Target, cytokinin riboside 5'-monophosphate phosphoribohydrolase from Betaproteobacteria: MNKNIAVFCGSRFGNVPEWKDWAYDLGQGIAQRGWGLVFGGGSRGLMGQVSDGVFQNQGRVTGVIPENLLSEKPNKELLSELHFVKTMGERKQLMGQLSDAFVIIPGGVGTFDELFDVWATAQIGSHQKSIILANWSGYYDPLIQFLQHSLDNGFIMDSHFEKIQIVTNVEDIFSKLQTS

Starting design, a 94-residue minibinder: SEERQARAALYKILMAAGGGEVDPDDPEDVRELREELEDDYRKLDPGERAELREWYREFVREYIRKLGEESPEARRQAEVFERALEELLARSAQ

The two are predicted to dock like this:
Amino acid sequence: MNKNIAVFCGSRFGNVPEWKDWAYDLGQGIAQRGWGLVFGGGSRGLMGQVSDGVFQNQGRVTGVIPENLLSEKPNKELLSELHFVKTMGERKQLMGQLSDAFVIIPGGVGTFDELFDVWATAQIGSHQKSIILANWSGYYDPLIQFLQHSLDNGFIMDSHFEKIQIVTNVEDIFSKLQTS
Amino acid sequence: SEERQARAALYKILMAAGGGEVDPDDPEDVRELREELEDDYRKLDPGERAELREWYREFVREYIRKLGEESPEARRQAEVFERALEELLARSAQ
Repeated sequence: MNKNIAVFCGSRFGNVPEWKDWAYDLGQGIAQRGWGLVFGGGSRGLMGQVSDGVFQNQGRVTGVIPENLLSEKPNKELLSELHFVKTMGERKQLMGQLSDAFVIIPGGVGTFDELFDVWATAQIGSHQKSIILANWSGYYDPLIQFLQHSLDNGFIMDSHFEKIQIVTNVEDIFSKLQTS
Repeated sequence: SEERQARAALYKILMAAGGGEVDPDDPEDVRELREELEDDYRKLDPGERAELREWYREFVREYIRKLGEESPEARRQAEVFERALEELLARSAQ
């Protein structure tokens, strides 16, 4: 099936050397399956590695960037895979509309914002798309522990917590994506 | 590979600039940006480098500069991107 995958992650590399290669492998795997990448949240660091994996393996990339501010339109074909939006809210909405599934790998505040946005909208029934949290090297252990704490205190329901699929390696990301 | 690597580099530059993906007050972040741009550029053959230089002059510089008109913070970020790209592309033009 032809799928479009949004990947949310940091614009830096983080401190675990393997993450750079794993991010590249994720992008490569997306391209090798004939799937597309929805390019969002940035293109430096780990996101740059994901996009490199897609680009170098002839994969399809769609980008969502701030408003088109160019005074003239260069070659339309060159920029045809870029969508220009005016607000962060429009960016999140369009990325969601363009994507069949969401993969979260290590990142910072912007990555957390995007995770909670797609999770909250799934929680209220706005979509049923897969949300995969890749807990590489235990990076998300503190977050998962806090979410469990929130569940134990009655702020998160079991049915909502289960909407996030937690995996620990690149291969299991693809195992989850292929069954969704 | 008909300019595919040049297009990849172009998209990464536009996405990074559009997202404000540099802290102009963090020297290490600025250095990392320059290294990432140089790594992407190094993957290109001479024809692809010429394509990227042409696209930079044609519209990328304008896009970055217009992003910088949105606020004083955006201007500082845009200046870092512009300087990094100008220096990178100038070295190759010699």

The site combined a hydrophobic surface (target Phe39, Phe55, Ile65, Leu69, Leu70 and Leu78) with a glycine-rich loop carrying Ser43 and Arg44, near the acidic Asp52. The binder's first helix lay across it, helix 2 faced Arg44 and Asp52, and helices 3 and 4 reached the leucines. All structures and binding changes here were computed, and none was checked by experiment.

## Variant 1

Tyr11Ile/Lys43Arg/Phe59Trp was predicted to bind better than the starting design. In helix 1, Ile11 gave up tyrosine's hydrogen bond to the target's Leu78 backbone but reached Phe39 while keeping Phe55 and Leu82, a hydrophobic setting that plausibly suited it. Arg43 preserved the salt bridge to target Asp52, and Trp59 still covered target Leu70, Pro74 and Leu79. No mutation could be credited alone, and this became the working design.

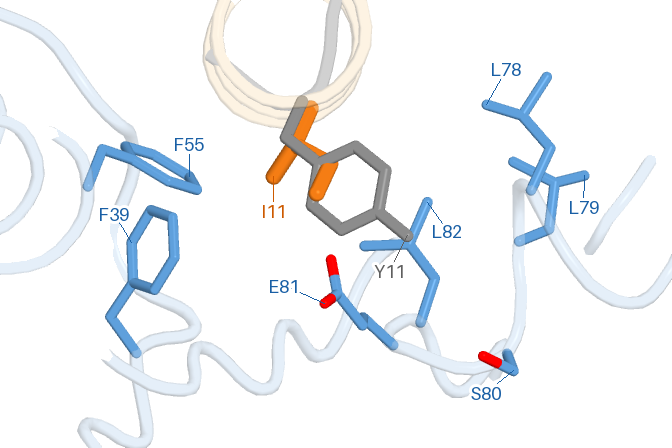
Tyr11Ile near target Phe39, Phe55 and Leu82, with the old side chain gray, the new one orange and target residues blue. The close-ups each come from a single predicted structure, whose polar contacts are dashed; some don't hold up in repeat predictions, and the text doesn't count them.

## Variant 2

Glu32Gln/Glu51Leu/Glu70Leu was predicted to improve binding. Gln32 in helix 2 stayed against target Phe13 but lost the salt bridge to Arg44. Binder Leu51 made no steady contact, and binder Leu70 only grazed target Leu69. The benefit may have been indirect, since binder Arg4 and Arg7 gained backbone hydrogen bonds and Arg7 paired with target Glu81. All three mutations were carried forward.

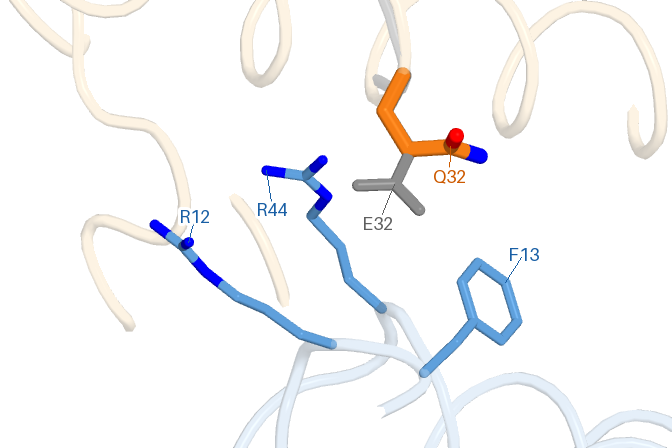
Glu32Gln beside target Arg12, Phe13 and Arg44.

## Variant 3

Arg4Met/Lys12Arg/Glu36Lys was predicted to bind much worse than the working design. Met4 lost arginine's hydrogen bonds around target Gln58. Arg12 kept the bridge to target Asp52 but no longer held Ser43. Lys36 also paired with Asp52, abandoning target Phe13, Arg44 and Gly45, probably because a positive charge could not partner Arg44.

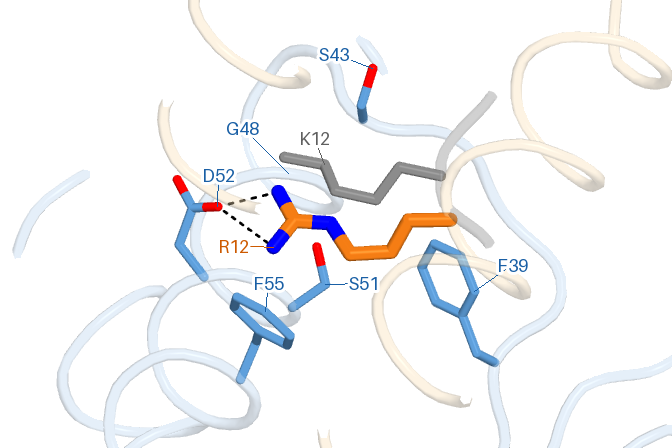
Lys12Arg with target Phe39, Ser43, Asp52 and Phe55.

## Variant 4

Glu21Val/Arg43Lys/Lys66Leu was predicted to impair binding severely. Lys43 and Leu66 retained their target partners, Asp52 and Leu69. Val21, in a binder loop, lost the contact with target Gly42 and the hydrogen bond to the Ser43 backbone. This suggested that the glycine-rich loop favored a carboxylate, which can accept hydrogen bonds from backbone amides.

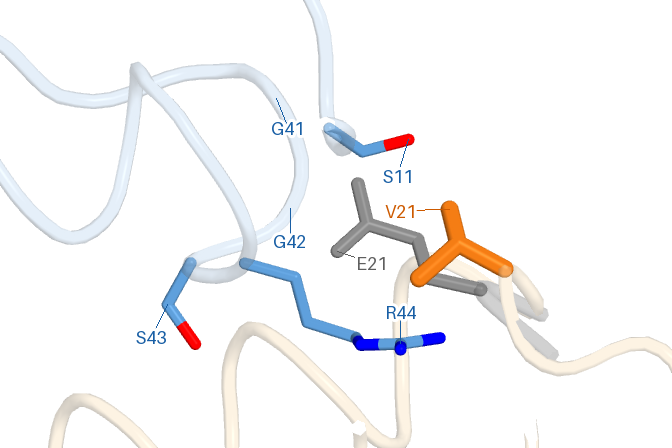
Glu21Val against target Ser11, Gly42, Ser43 and Arg44.

## Variant 5

For Ala8Gly/Trp59Phe/Phe81Glu, predicted binding was far worse, and no reliable complex emerged. Gly8 removed the methyl group that had touched target Phe55. Phe59 had been tolerated in the starting design. Binder Phe81 had no steady target contact, so any harm from glutamate there may have involved the fold.

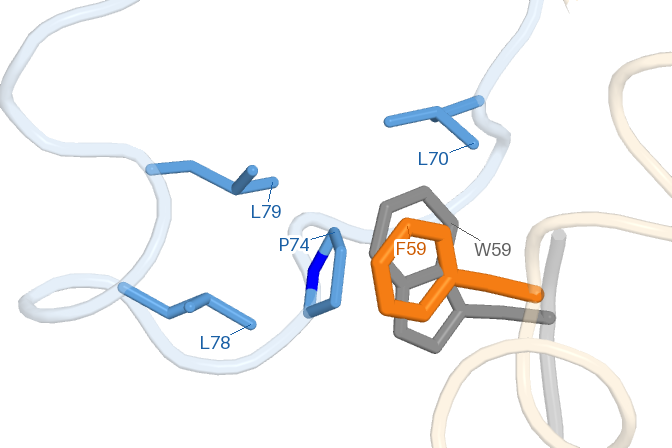
Trp59Phe, overlaid on the earlier pose, near target Leu70, Pro74 and Leu79.

## Variant 6

Arg4Asn/Met15His/Leu70Lys was predicted to bind far worse, with its position on the target uncertain. Met15 in helix 1 had nestled among target Phe39, Gly63, Val64 and Ile65, where a rigid, polar ring probably fitted poorly. Asn4 also lacked arginine's reach, while binder position 70 had been peripheral.

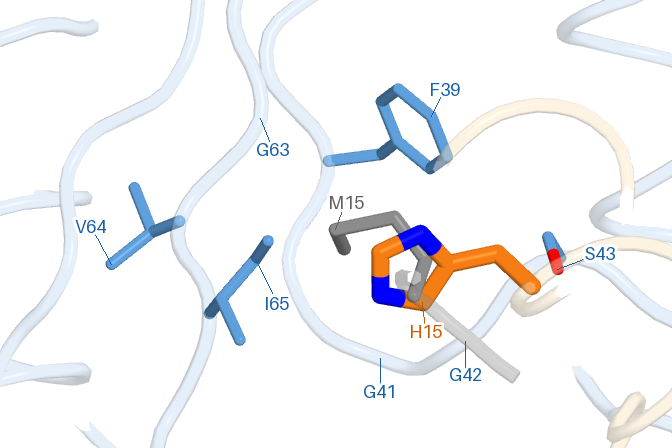
Met15His, superimposed on the earlier pose, among target Phe39, Gly63, Val64 and Ile65.

## Variant 7

Arg7Met/Arg43Lys/Tyr63Met sharply impaired predicted binding and could not be placed reliably. Methionine could reproduce neither Arg7's bridge to target Glu81 nor its bonds to the Glu77 and Leu78 backbone. In helix 4, Met63 removed a ring that had lain against target Leu69, Leu70 and Phe84 and hydrogen-bonded to the Glu67 backbone.

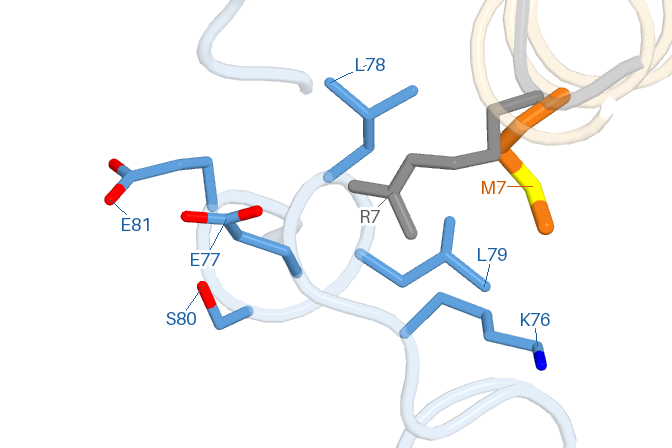
Arg7Met near target Glu77, Leu78 and Glu81.

## Variant 8

Leu10Glu/Lys12Arg/Leu70Ile was predicted to bind much worse, leaving no dependable pose. Glu10 put a charge where leucine had rested on target Leu78, a likely penalty. Arg12 had also featured in variant 3, again without being tested alone. Ile70 was a conservative change at the interface edge.

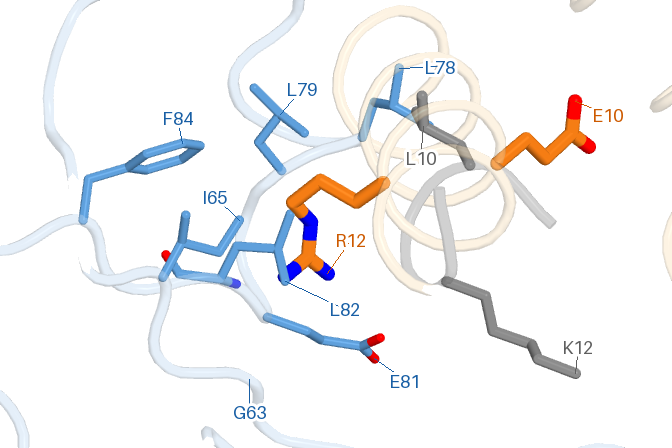
Lys12Arg and Leu10Glu, laid onto the earlier pose, with target Ile65, Leu78, Glu81 and Leu82.

## Variant 9

With Arg4Tyr/Ala8Ser/Arg43Tyr, predicted binding worsened greatly. Tyr4 kept some of arginine's contacts, at target Gln58 and Gly59, and Ser8 still touched target Phe55. Tyr43, however, lost the bridge to target Asp52, and binder Arg7 let go of target Glu77 and Glu81. The weakened charge pairing offered a plausible explanation.

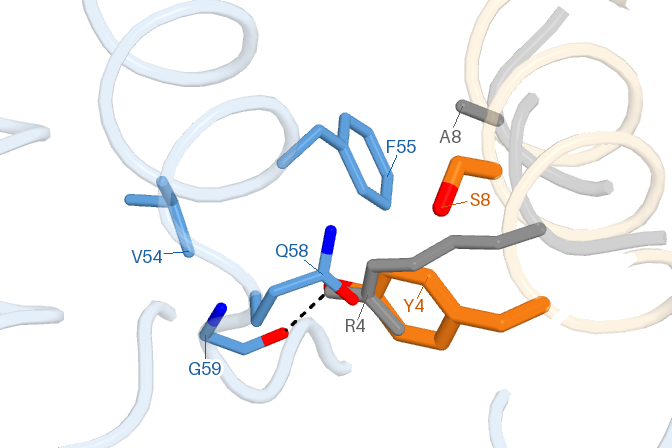
Arg4Tyr and Ala8Ser beside target Phe55, Gln58 and Gly59.

## Variant 10

Gly19Ile/Asp29Gln/Leu70Arg was predicted to impair binding heavily, and its docking was unresolved. Gln29 removed a negative charge that had paired with target Arg44. Binder Gly19 had made no steady contact, but a branched side chain might have strained the end of helix 1. Arg70 replaced only a marginal contact.

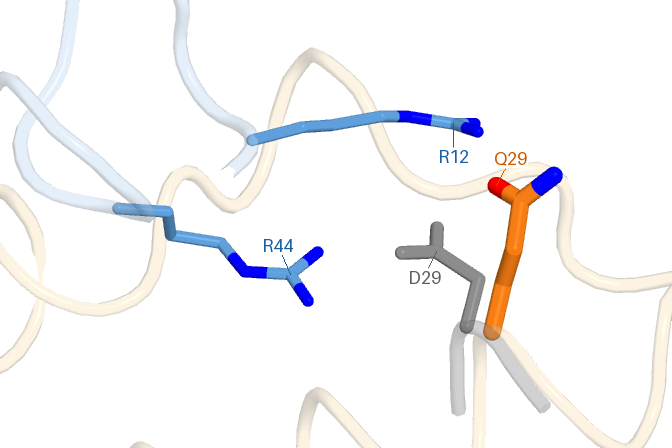
Asp29Gln, overlaid on the earlier pose, near target Arg12 and Arg44.

## Variant 11

Arg4Asn/Lys12Glu/Tyr63Ile was predicted to bind far worse and yielded no trustworthy structure. Glu12 reversed the charge facing target Asp52, probably turning attraction into repulsion. Asn4 shortened a hydrogen-bond donor, and Ile63 removed both tyrosine's ring and its hydroxyl.

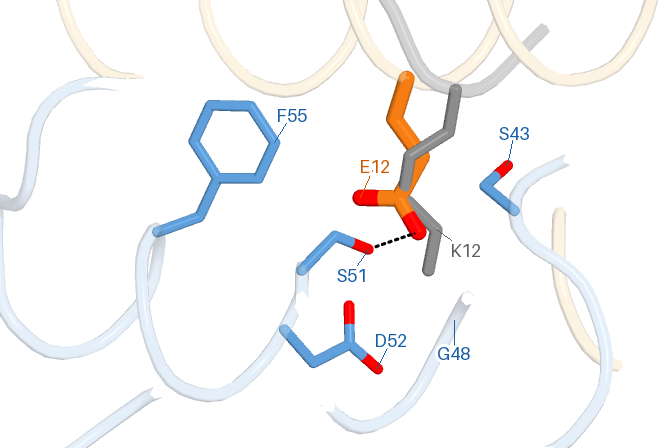
Lys12Glu with target Ser43, Asp52 and Phe55.

## Variant 12

Leu33Phe/Tyr63Phe/Lys66Gly brought a large drop in predicted binding, without a settled pose. Phe63 kept the ring but lacked the hydroxyl for bonding to the target's Glu67 backbone. Gly66 removed a side chain from target Leu69 and may have loosened helix 4, while Phe33 added bulk against target Arg44.

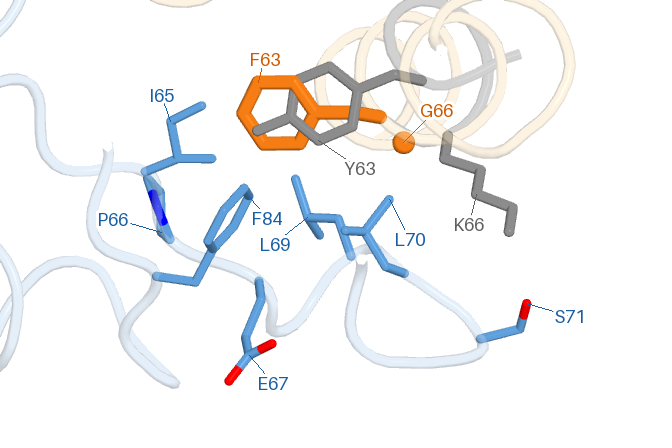
Tyr63Phe and Lys66Gly near target Glu67, Leu69, Leu70 and Phe84.

## Variant 13

Met15Tyr/Glu21Gln/Trp59Asn was predicted to bind much worse, and no convincing arrangement was found. Tyr15 may have been too bulky for methionine's niche. Gln21 neutralized the carboxylate at the target's glycine-rich loop, and Asn59 offered little hydrophobic surface to target Leu70, Pro74 and Leu79.

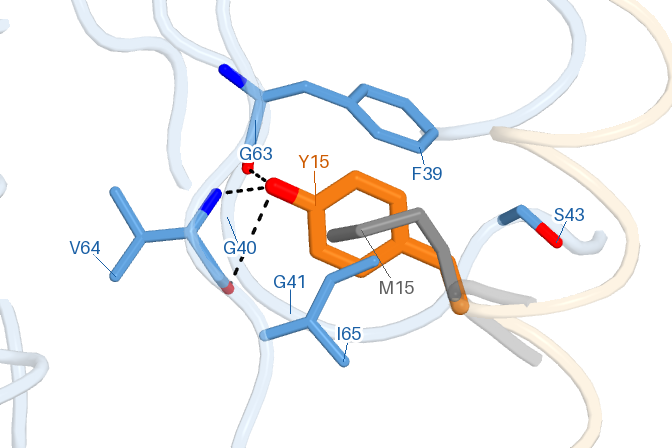
Met15Tyr among target Phe39, Gly63, Val64 and Ile65.

## Variant 14

Ile11Met/Met15Gln/Val22Leu was predicted to impair binding greatly. Gln15 formed hydrogen bonds to target Arg91 and the Phe39 and Val64 backbone but lost contact with Gly63 and Ile65. The new bonds apparently did not repay the lost nonpolar fit. Met11 reached further, to target Val61, Leu22 remained marginal, and binder Arg7 lost its bridge to target Glu81.

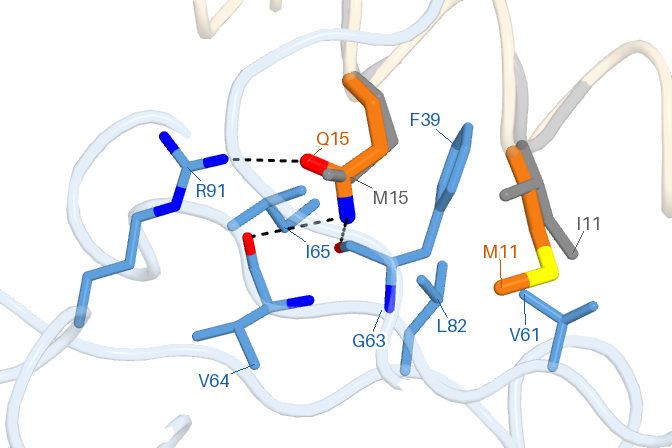
Met15Gln and Ile11Met with target Phe39, Val61, Val64, Ile65 and Arg91.

## Variant 15

For Gln5Leu/Leu10Lys/Arg91Lys, binding was predicted to be far worse, with no reliable placement. Leu5 could not keep glutamine's hydrogen bond to target Gln56. Lys10, like the earlier Glu10, brought charge to target Leu78, suggesting that neither sign suited it. Binder position 91 had no steady target contact.

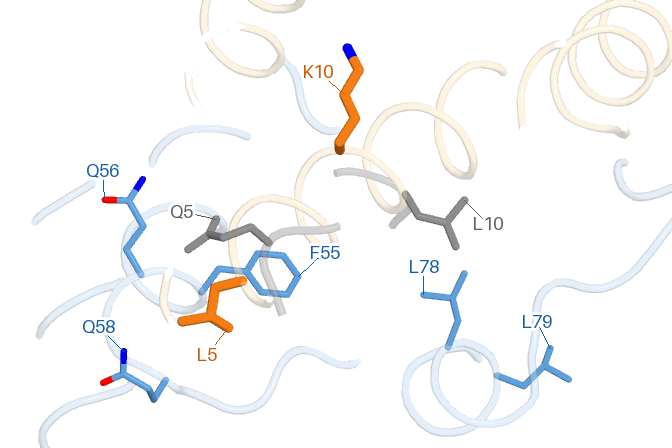
Gln5Leu and Leu10Lys near target Gln56 and Leu78.

## Variant 16

Gly18Ala/Glu58Gly/Leu85Ile was predicted to bind far better. Gly18 had merely brushed target Pro66, whereas Ala18 rested against target Ile65 and may also have steadied helix 1. Binder Met15 lost contact with target Gly40 and Val64, and binder positions 58 and 85 made no steady contacts, so the interface only partly explained the gain. This became the working design.

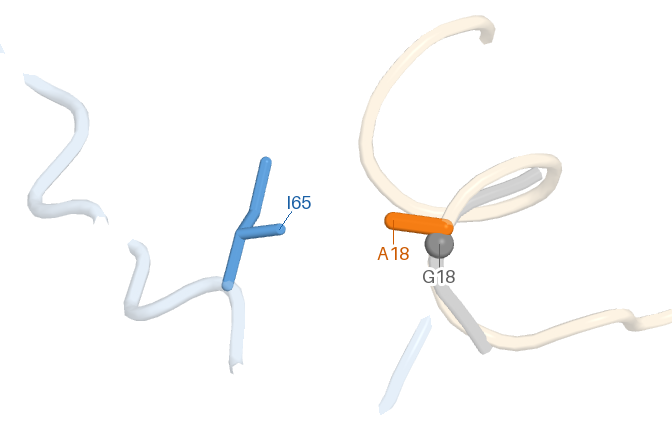
Gly18Ala beside target Ile65.

## Variant 17

Lys12Tyr/Glu36Ile/Tyr63Leu was predicted to bind much worse than the new working design, and its pose was uncertain. Tyr12 and Ile36 removed the charges that had paired with target Asp52 and Arg44, respectively. Leu63 was hydrophobic but could not supply tyrosine's hydrogen bond.

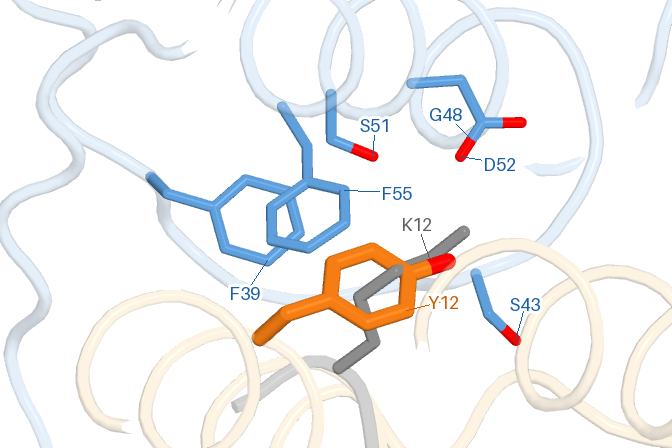
Lys12Tyr with target Phe39, Ser43, Asp52 and Phe55.

## Final design

The best design was variant 16, which carried the mutations of variants 1 and 2 as well as its own. It was predicted to bind far better than the start, with a confidently modelled interface.

Final sequence: SEERQARAALIKILMAAAGGEVDPDDPEDVRQLREELEDDYRRLDPGERALLREWYRGWVREYIRKLGELSPEARRQAEVFERAIEELLARSAQ

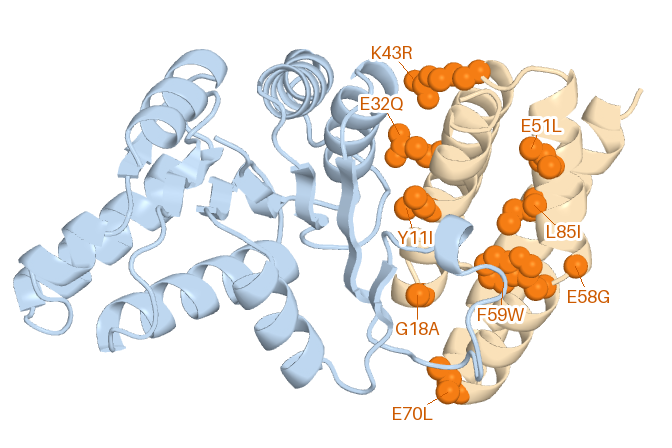
The final complex, with the target pale blue, the binder pale orange and side chains that differ from the start as orange spheres.

## What the target wants

Because mutations came in groups, these preferences were inferred. The predictions favored a nonpolar face on binder helix 1: Ala8 on target Phe55, Leu10 on Leu78, Ile11 between Phe39 and Phe55, flexible Met15 by Phe39 and Ile65, and small Ala18 on Ile65. They also favored binder Trp59 and Tyr63 over the target surface around Leu70, with the tyrosine's hydroxyl retained.

Around this core, the predictions favored complementary charges. Binder Glu21, Asp29 and Glu36 engaged the glycine-rich loop and its Arg44. Binder Lys12 and Arg43 paired with target Asp52, and binder Arg7 with target Glu81, while binder Arg4 lay against target Gln58.

The predictions argued against charge at binder position 10, rings or polar groups at 15, replacing Lys12 or Tyr63, and neutralizing or reversing these charge pairs. Not every salt bridge mattered equally, since Glu32's was lost in a variant predicted to bind better.